# Side-chain swaps in a nanobody against a Nitrobacteraceae carrier domain

A methionine on a target helix, its flexible hydrophobic side chain reaching the nanobody's framework, marked the site. The target was a carrier domain-containing protein from Nitrobacteraceae, possibly a single domain of it. Every structure and outcome here came from a model's prediction, and none from an experiment.

Target sequence: MQGTDATVQNKILALVESILAQNAMPGGVKPDTRLADAGLTSMEMVNLMLGVEALFDMTLPQSDITPENFMSVETIERLVLSRLQKQAA

Starting nanobody: EVQLVESGGRLVRTGGSLRLSCAASGFTLSDYLVGWFRQAPGKEREVVAAIVVSSGRTWHADSVKGRFTISRDNAKNTVYLQMNSLKPEDTAVYYCAAGRYVLVAGRSGYYWGQGTQVTVSS

Modelled complex:
Amino acid sequence: MQGTDATVQNKILALVESILAQNAMPGGVKPDTRLADAGLTSMEMVNLMLGVEALFDMTLPQSDITPENFMSVETIERLVLSRLQKQAA
Amino acid sequence: EVQLVESGGRLVRTGGSLRLSCAASGFTLSDYLVGWFRQAPGKEREVVAAIVVSSGRTWHADSVKGRFTISRDNAKNTVYLQMNSLKPEDTAVYYCAAGRYVLVAGRSGYYWGQGTQVTVSS
């Protein structure tokens, strides 16, 4: 299972790096980096959330859009994997 | 010339409705994430809704969900905010802003409108 997590994780990392670059912020975020500490503000977080929905072709219910679930690339990865598993059923 | 222009703000009664417009000129919104922000006196500016103009995907803040709806009209290069069930706490200057959508490679930069005043009377 390690390889499948790396693919989803890498896609989410790329979204975060794109947002940082768009805003002239330092890159190099790790999967466990708290995104608020990396400088993402509310608009950047909305950009990220909408990018995640589009990239993985999903619509996240409002109950999933929480600070805990969007704290880091790792937490977003877990959310995405959980939703992909439910859709595959 | 490149600009965003908000319009539609006015005085309305509690429970009323209002539609704000954000029209772009000099550039096309299709590559952008457009957000509506508001700033009440003495408070920080907050984003209340956003739309990916190319796909129509939207987000609404919890404080306005079910009452406000963001939408777009790509032929008019315009984004709208439909505000229903207005409350006095919705009183603010409303701004639209356009930033590069994350899935579109490209340069950073935000365009901001001048703001439009919404006042909700009790």
């Amino acid at each position: 299972m390690q390889g499948t997590d790396a693919t989803v994780q890498n896609k989410i990392l790329a979204l975060v790096e794109s947002i940082l670059a768009q805003n002239a912020m330092p890159g190099g975020v790790k999967p466990d980096t708290r995104l608020a500490d990396a400088g993402l503000t509310s608009m950047e977080m909305v950009n990220l959330m909408l990018g995640v929905e589009a990239l993985f072709d999903m619509t996240l219910p409002q109950s999933d859009i929480t600070p805990e679930n969007f704290m880091s690339v790792e937490t977003i990865e877990r959310l995405v994997l959980s939703r992909l598993q439910k859709q595959a059923a | 010339e490149v600009q965003l222009v908000e319009s539609g703000g006015r005085l309305v009664r509690t429970g009323g409705s209002l539609r704000l417009s954000c029209a772009a000129s000099g550039f096309t919104l299709s590559d952008y994430l457009v957000g509506w922000f508001r700033q009440a006196p003495g408070k920080e500016r907050e984003v209340v809704a956003a739309i990916v103009v190319s796909s129509g995907r939207t987000w609404h803040a919890d404080s306005v969900k079910g009452r406000f709806t963001i939408s777009r009209d790509n032929a008019k290069n315009t984004v709208y905010l439909q505000m229903n069930s207005l409350k006095p706490e919705d009183t603010a200057v409303y701004y639209c802003a356009a930033g590069r959508y994350v899935l579109v490679a490209g340069r950073s930069g935000y365009y901001w409108g001048q703001g439009t005043q919404v006042t909700v009377s009790s």

Numbering is sequential along each chain, with no antibody scheme applied. At the start, binder L33 and F37 lay against that methionine, target M43, while binder V52 and W59 covered target L50 further along the helix. Binder R57 formed salt bridges with target E53 and D57, and the CDR3 backbone hydrogen-bonded to target Q22 and N47.

## G35Y/S108T

G35Y/S108T ranked level with the starting design and was not kept. In CDR1, glycine had only grazed target M43, whereas tyrosine bonded to its backbone and pressed against M43 and V46. However, binder L33 lost M43, and in CDR3 the threonine loosened serine's contact with target Q22. The gains and losses may have cancelled.

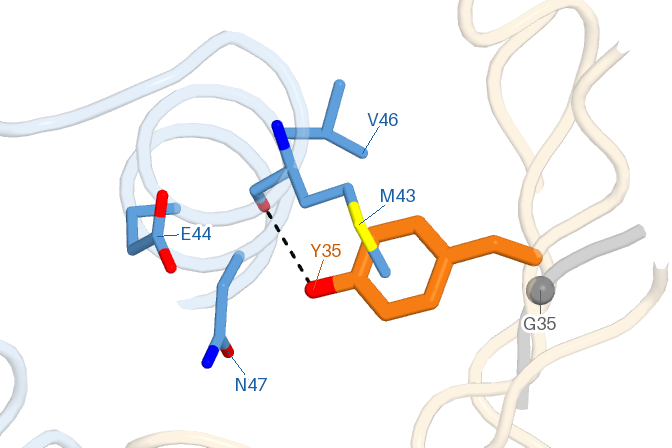
G35Y beside target M43, E44, V46 and N47, with the old side chain gray, the new one orange and target residues blue. Dashes in these pictures mark polar contacts in a single prediction; the description keeps to bonds found in a majority of the models.

## Y101N/Y110F

The CDR3 pair Y101N/Y110F came out far behind the start in the prediction. Binder Y101 had rested on target L50 and bonded through its backbone to Q22, while binder Y110 had hydrogen-bonded to target E44. The variant could not be placed reliably, so losing the first ring, the second hydroxyl or both could have been responsible.

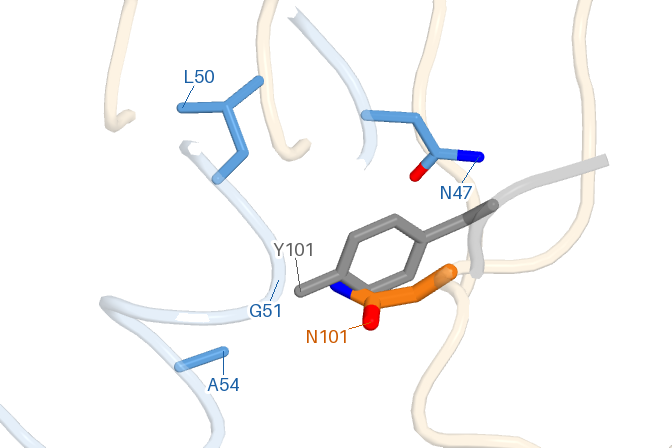
Y101N with target N47, L50, G51 and A54.

## L33Y/R57I

L33Y/R57I ranked far lower than the start. In CDR1, tyrosine kept leucine's contacts with target M43 and N47 and added V46, L50 and a bond to the M43 backbone. In CDR2, the short, uncharged isoleucine found no steady partner, giving up arginine's salt bridges and its bond to the target M58 backbone. Either that loss or the added bulk at 33 could have hurt.

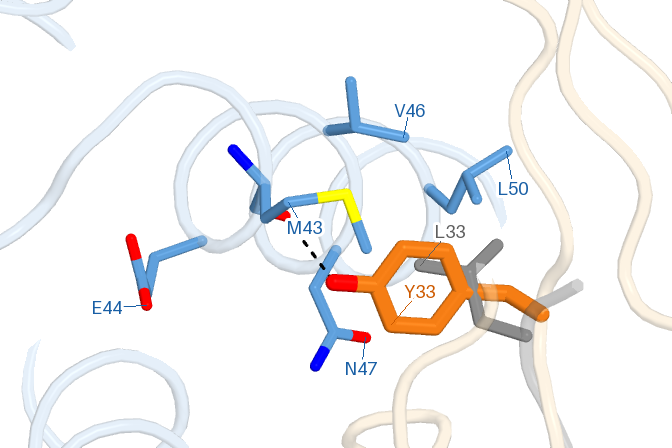
L33Y among target M43, V46, N47 and L50.

## L33Y/V102D

With L33Y/V102D, the nanobody heavily underperformed the start in silico, and no dependable pose emerged. Binder L33 had touched target M43 and N47, and V102 in CDR3 had nestled against target L15, I19 and N47. Burying a carboxylate beside leucine and isoleucine is usually costly, though the tyrosine may have contributed too.

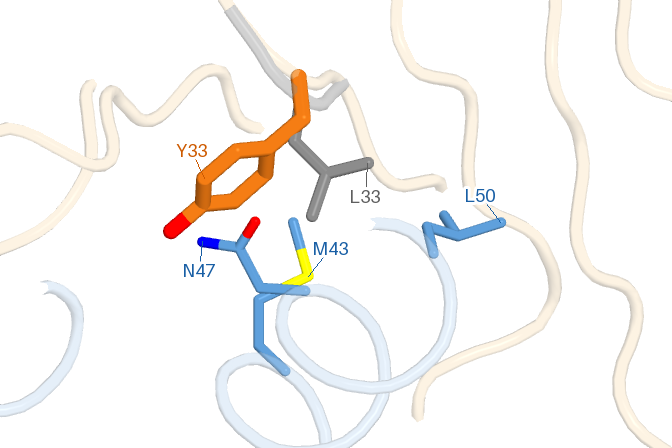
L33Y laid onto the earlier design's pose, near target M43, N47 and L50.

## G99Q/R100K

G99Q/R100K, in CDR3, came out ahead of the start in the prediction and became the best design so far. Glycine had made no lasting contact, but glutamine lay against target M43 and hydrogen-bonded to E44 and N47. Lysine retained arginine's backbone bond to target N47 without its packing against Q22. An amide reaching those polar groups was a plausible source of the gain, although neither swap was tested alone.

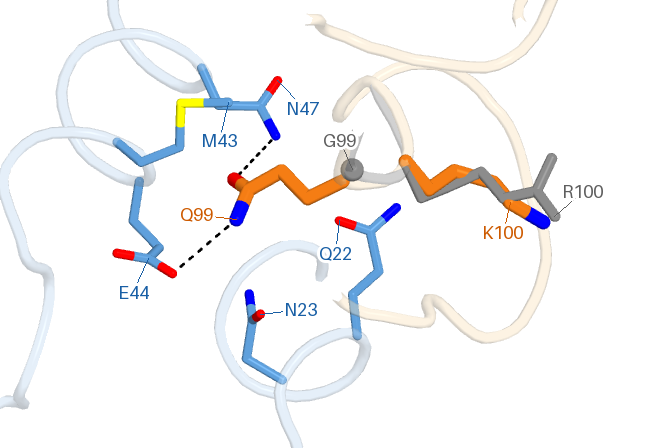
G99Q and R100K with target Q22, M43, E44 and N47.

## R57L/Y101F

R57L/Y101F roughly tied with the G99Q/R100K design, which stayed in place. Leucine touched target L50 but lost arginine's links to E53 and M58. Phenylalanine gave up the backbone bond to target Q22 and extended the ring's contact from G51 to L50 and A54. Better hydrophobic packing may have offset the missing salt bridge.

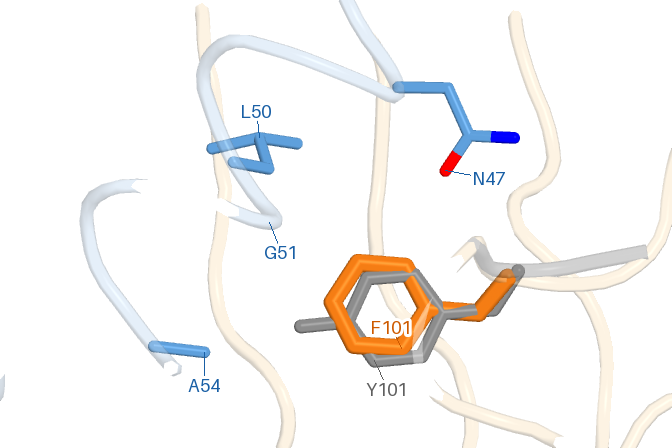
Y101F beside target N47, L50, G51 and A54.

## L33I/V52W

L33I/V52W fell far behind the best design so far in the prediction. Isoleucine traded target V46 for L50, and in CDR2 tryptophan met target A54 where valine had met L50. Binder W59 also lost target L50, and binder Q99 its bond to target E44, suggesting that the new shapes disturbed the fit along the helix.

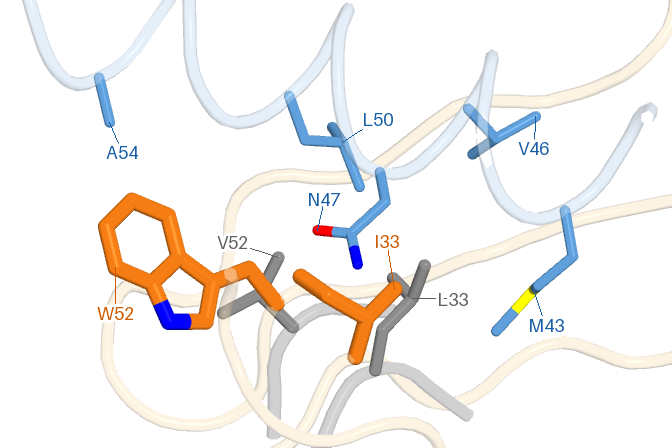
L33I and V52W along target M43, V46, L50 and A54.

## Y101F/S108G

Y101F/S108G outperformed the G99Q/R100K design in silico, and both swaps were carried forward. Phenylalanine again spread across target L50, G51 and A54, a nonpolar patch suited to a ring without a hydroxyl. Glycine only brushed target Q22, where serine had packed. Backbone bonding to Q22 passed from binder residues 101 and 104 to K100, and binder L103 reached target A54 and L55. CDR3 appeared to have resettled, possibly helped by both swaps.

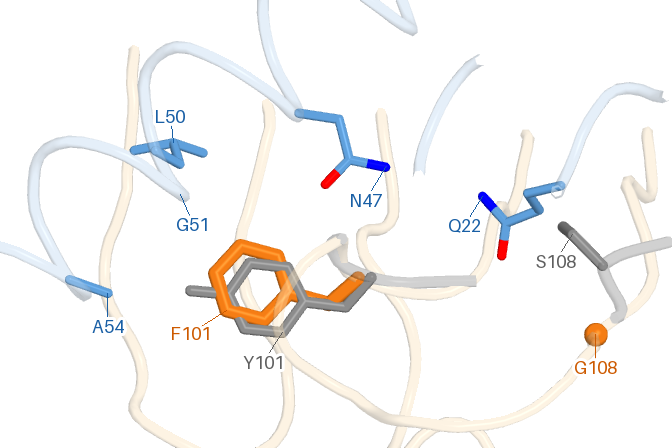
Y101F and S108G with target Q22, L50, G51 and A54.

## D31N/Y110S

Against this new best design, D31N/Y110S ranked lower. Position 31 in CDR1 had no stable partner before or after. Binder Y110 had by now settled against target M43, whereas serine merely skimmed target N23. Less cover for the methionine was a possible cost, but the pairing left the cause open.

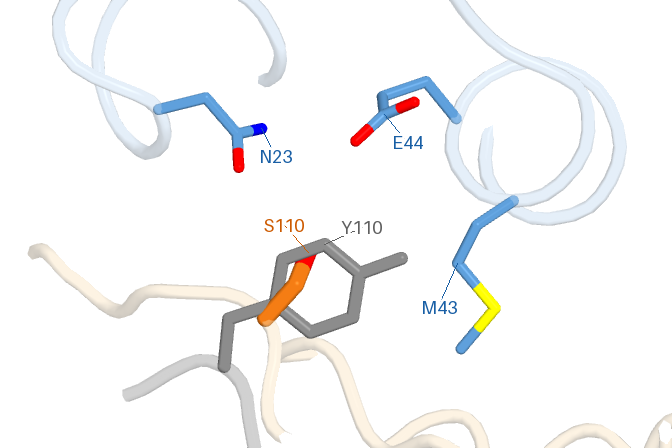
Y110S near target N23, M43 and E44.

## V104A/Y110S

V104A/Y110S left the ranking about unchanged and was not adopted. Neither valine nor alanine at CDR3 position 104 engaged the target steadily. Serine again gave up target M43, and framework K65 lost its bond to target Q62. The tyrosine's contact therefore looked dispensable in this setting.

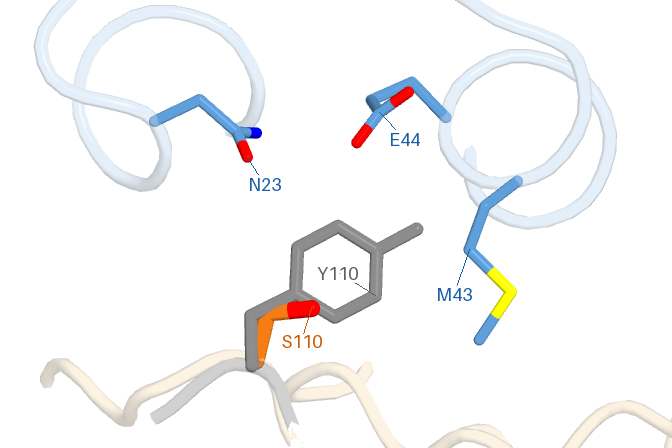
Y110S in the V104A/Y110S variant, with target N23, M43 and E44.

## A105P/Y110S

The prediction put A105P/Y110S on a par with the best design so far, which was retained. CDR3 position 105 made no regular contact as alanine or proline, and serine once more left target M43. This part of the loop seemed to tolerate both a stiffer backbone and a smaller side chain.

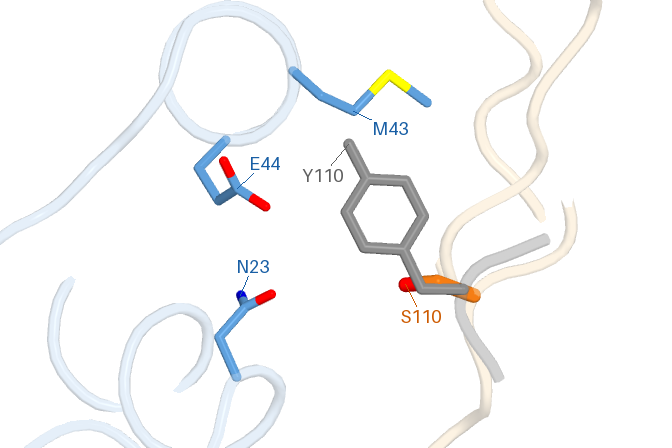
Y110S in the A105P/Y110S variant, with target N23, M43 and E44.

## D31N/R107P

D31N/R107P performed about the same in silico and was set aside. Neither position, in CDR1 and CDR3 respectively, held a target contact before or after. D31N and Y110S had now each appeared in neutral variants, so the contacts did not explain their poorer result together.

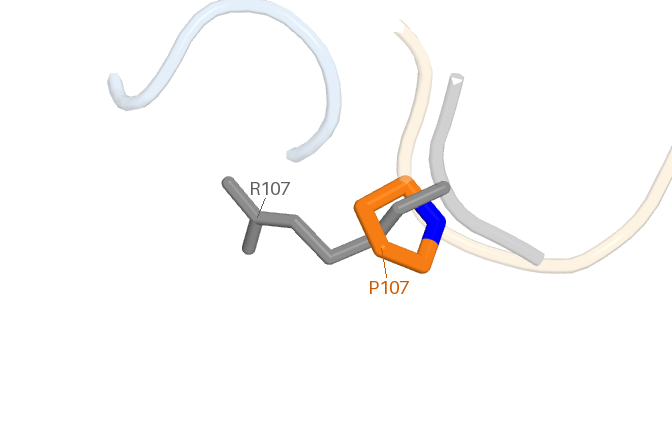
R107P, with no target residue close enough to draw.

## L33V/A50V

L33V/A50V came out behind the best design so far in the prediction. The shorter side chain at 33 kept target N47 but no longer reached M43 or V46. In CDR2, valine pressed on target V46 and L50, which alanine had scarcely met, and binder R57 lost its bond to target M58. The new packing apparently did not replace what was lost.

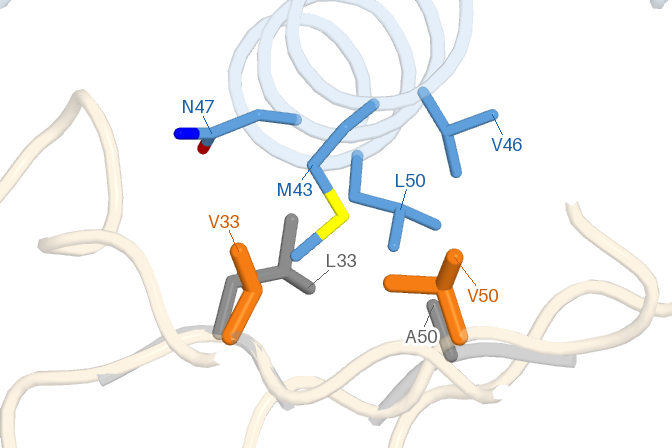
L33V and A50V facing target M43, V46, N47 and L50.

## W59M/L103Q

W59M/L103Q underperformed the best design so far in silico. Methionine in CDR2 held target M49 and L50 but lacked tryptophan's reach to V46. Glutamine in CDR3 kept target L55 and lost A54. Each swap reduced hydrophobic cover, so either could have accounted for the decline.

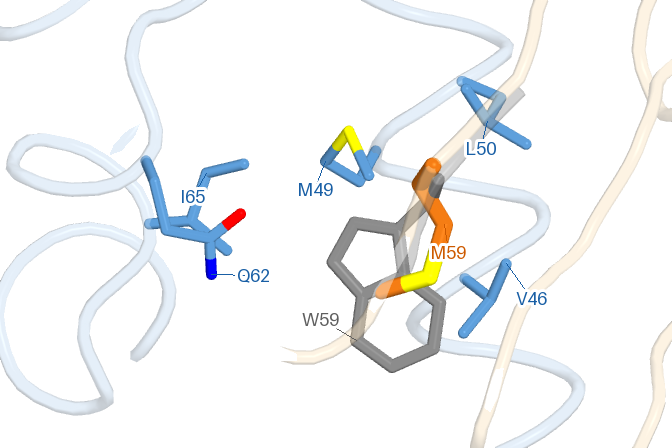
W59M with target V46, M49, L50, Q62 and I65.

## A50V/R57K

A50V/R57K ranked lower than the best design so far. Lysine preserved the salt bridge to target E53 and the bond to the M58 backbone, while trading A54 for L50. Valine gained firm contact with target V46 as binder L33 lost it. That suggested competition for space, though an effect of lysine could not be excluded.

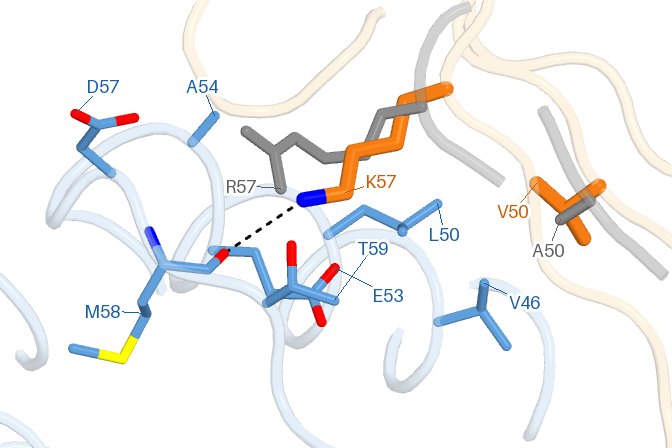
A50V and R57K with target V46, L50, E53, A54 and M58.

## L33K/R57N

The prediction placed L33K/R57N far behind the best design so far. Lysine lay against target N47 and L50, leaving M43 and V46. Asparagine made only glancing contacts, with no salt bridge to target E53. A charge beside a hydrophobic patch and a lost charge beside an acidic one were both plausible penalties.

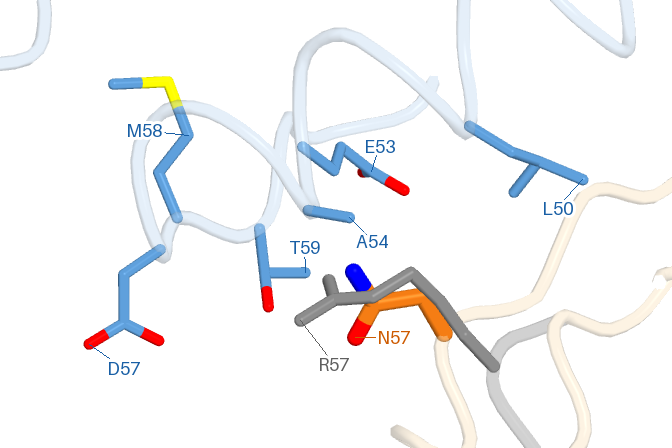
R57N near target L50, E53, A54 and M58.

## L33F/K100R

L33F/K100R underperformed the best design so far by a wide margin in silico. Phenylalanine kept leucine's partners and added target L50, which binder W59 lost. Arginine kept the backbone bond to target N47 but not lysine's contacts with Q22. Since the starting design had accommodated arginine, crowding by the ring seemed the likelier cause.

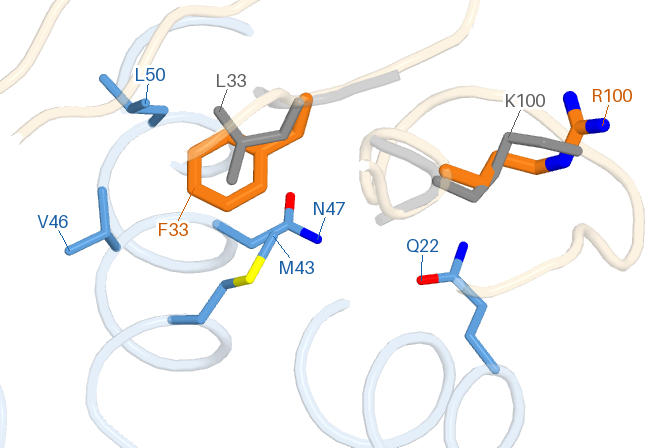
L33F and K100R with target Q22, M43, V46, N47 and L50.

## R57K/L103V

With R57K/L103V, the nanobody ranked lower than the best design so far. Lysine retained the salt bridge to target E53 but lost arginine's packing and its bond to the M58 backbone. Valine touched target G51 and A54, falling short of L55, which leucine had reached. Preserving charge and hydrophobic character was apparently not enough.

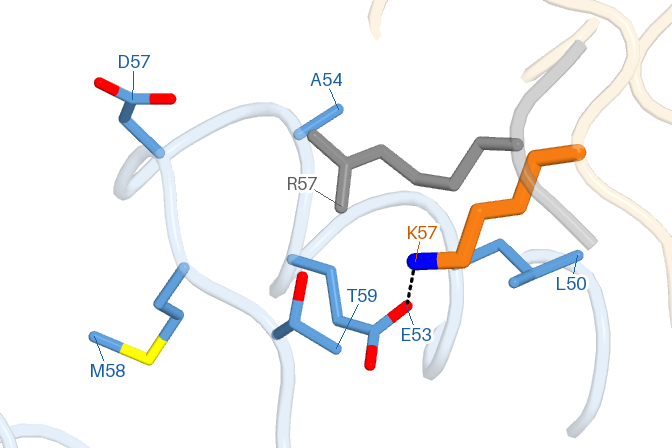
R57K beside target E53, A54, D57 and M58.

## V34M/R57Y

V34M/R57Y came out far behind the best design so far in the prediction. CDR1 position 34 only grazed target M43 as either residue. Tyrosine hardly met target A54 and lost arginine's links to E53 and M58, while binder W59 and Q99 lost target L50 and E44, respectively. The lost arginine may have loosened the interface, or methionine may have disturbed the nanobody's own packing.

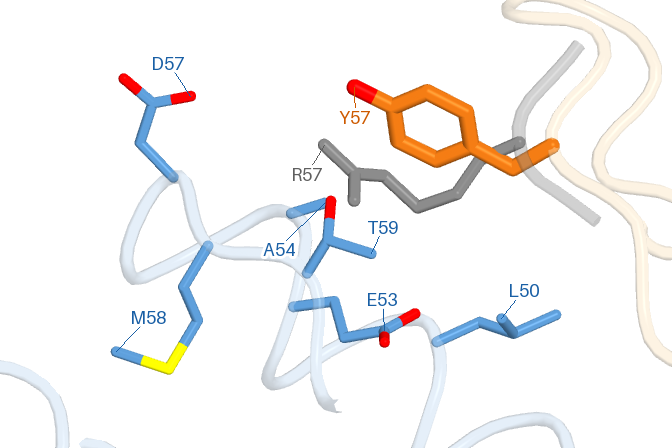
R57Y near target L50, E53, A54 and M58.

## What this target wants from a binder

The best design overall carried G99Q/R100K/Y101F/S108G. It ranked higher than the start, and its interface was predicted with confidence.

Final nanobody: EVQLVESGGRLVRTGGSLRLSCAASGFTLSDYLVGWFRQAPGKEREVVAAIVVSSGRTWHADSVKGRFTISRDNAKNTVYLQMNSLKPEDTAVYYCAAQKFVLVAGRGGYYWGQGTQVTVSS

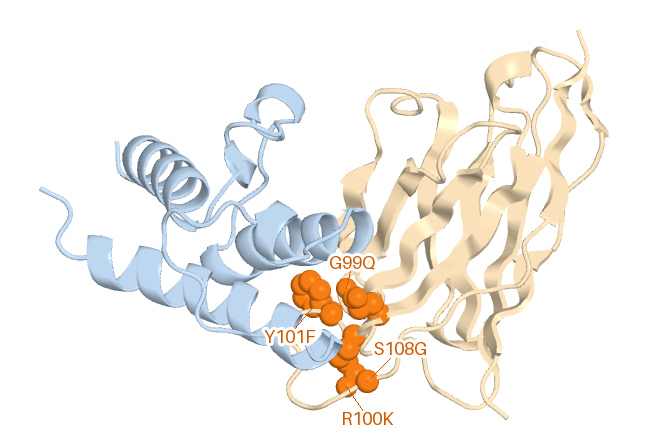
The final complex, with the target pale blue, the binder pale orange and side chains that differ from the start as orange spheres.

The predictions favored closely fitted hydrophobic cover over target M43, V46, M49 and L50, supplied by binder L33, F37, V52 and W59. Every variant that replaced L33 ranked lower, whether the substitute was aromatic, β-branched or charged, although each carried a second swap. At the acidic edge, they favored arginine at binder position 57, reaching both target E53 and the M58 backbone. Only leucine, paired with Y101F, replaced it without a decline.

In CDR3, the favored combination had glutamine at 99 for target E44 and N47, phenylalanine at 101 for target L50, G51 and A54, valine at 102 for target L15 and I19, and leucine at 103 for target A54 and L55. Binder K100 bonded through its backbone to target Q22 and N47, and G108 may have given the loop room to settle. Binder positions 104, 105, 107 and, less consistently, 110 tolerated change.

The paired swaps argued against extra bulk at binder positions 33, 50 and 52, charge at 33 or 102, and smaller or more polar side chains at 59, 101 and 103. A side chain that gained contacts often did so as a neighbor lost them, and the predictions tended to favor additions that left the surrounding hydrophobic packing intact.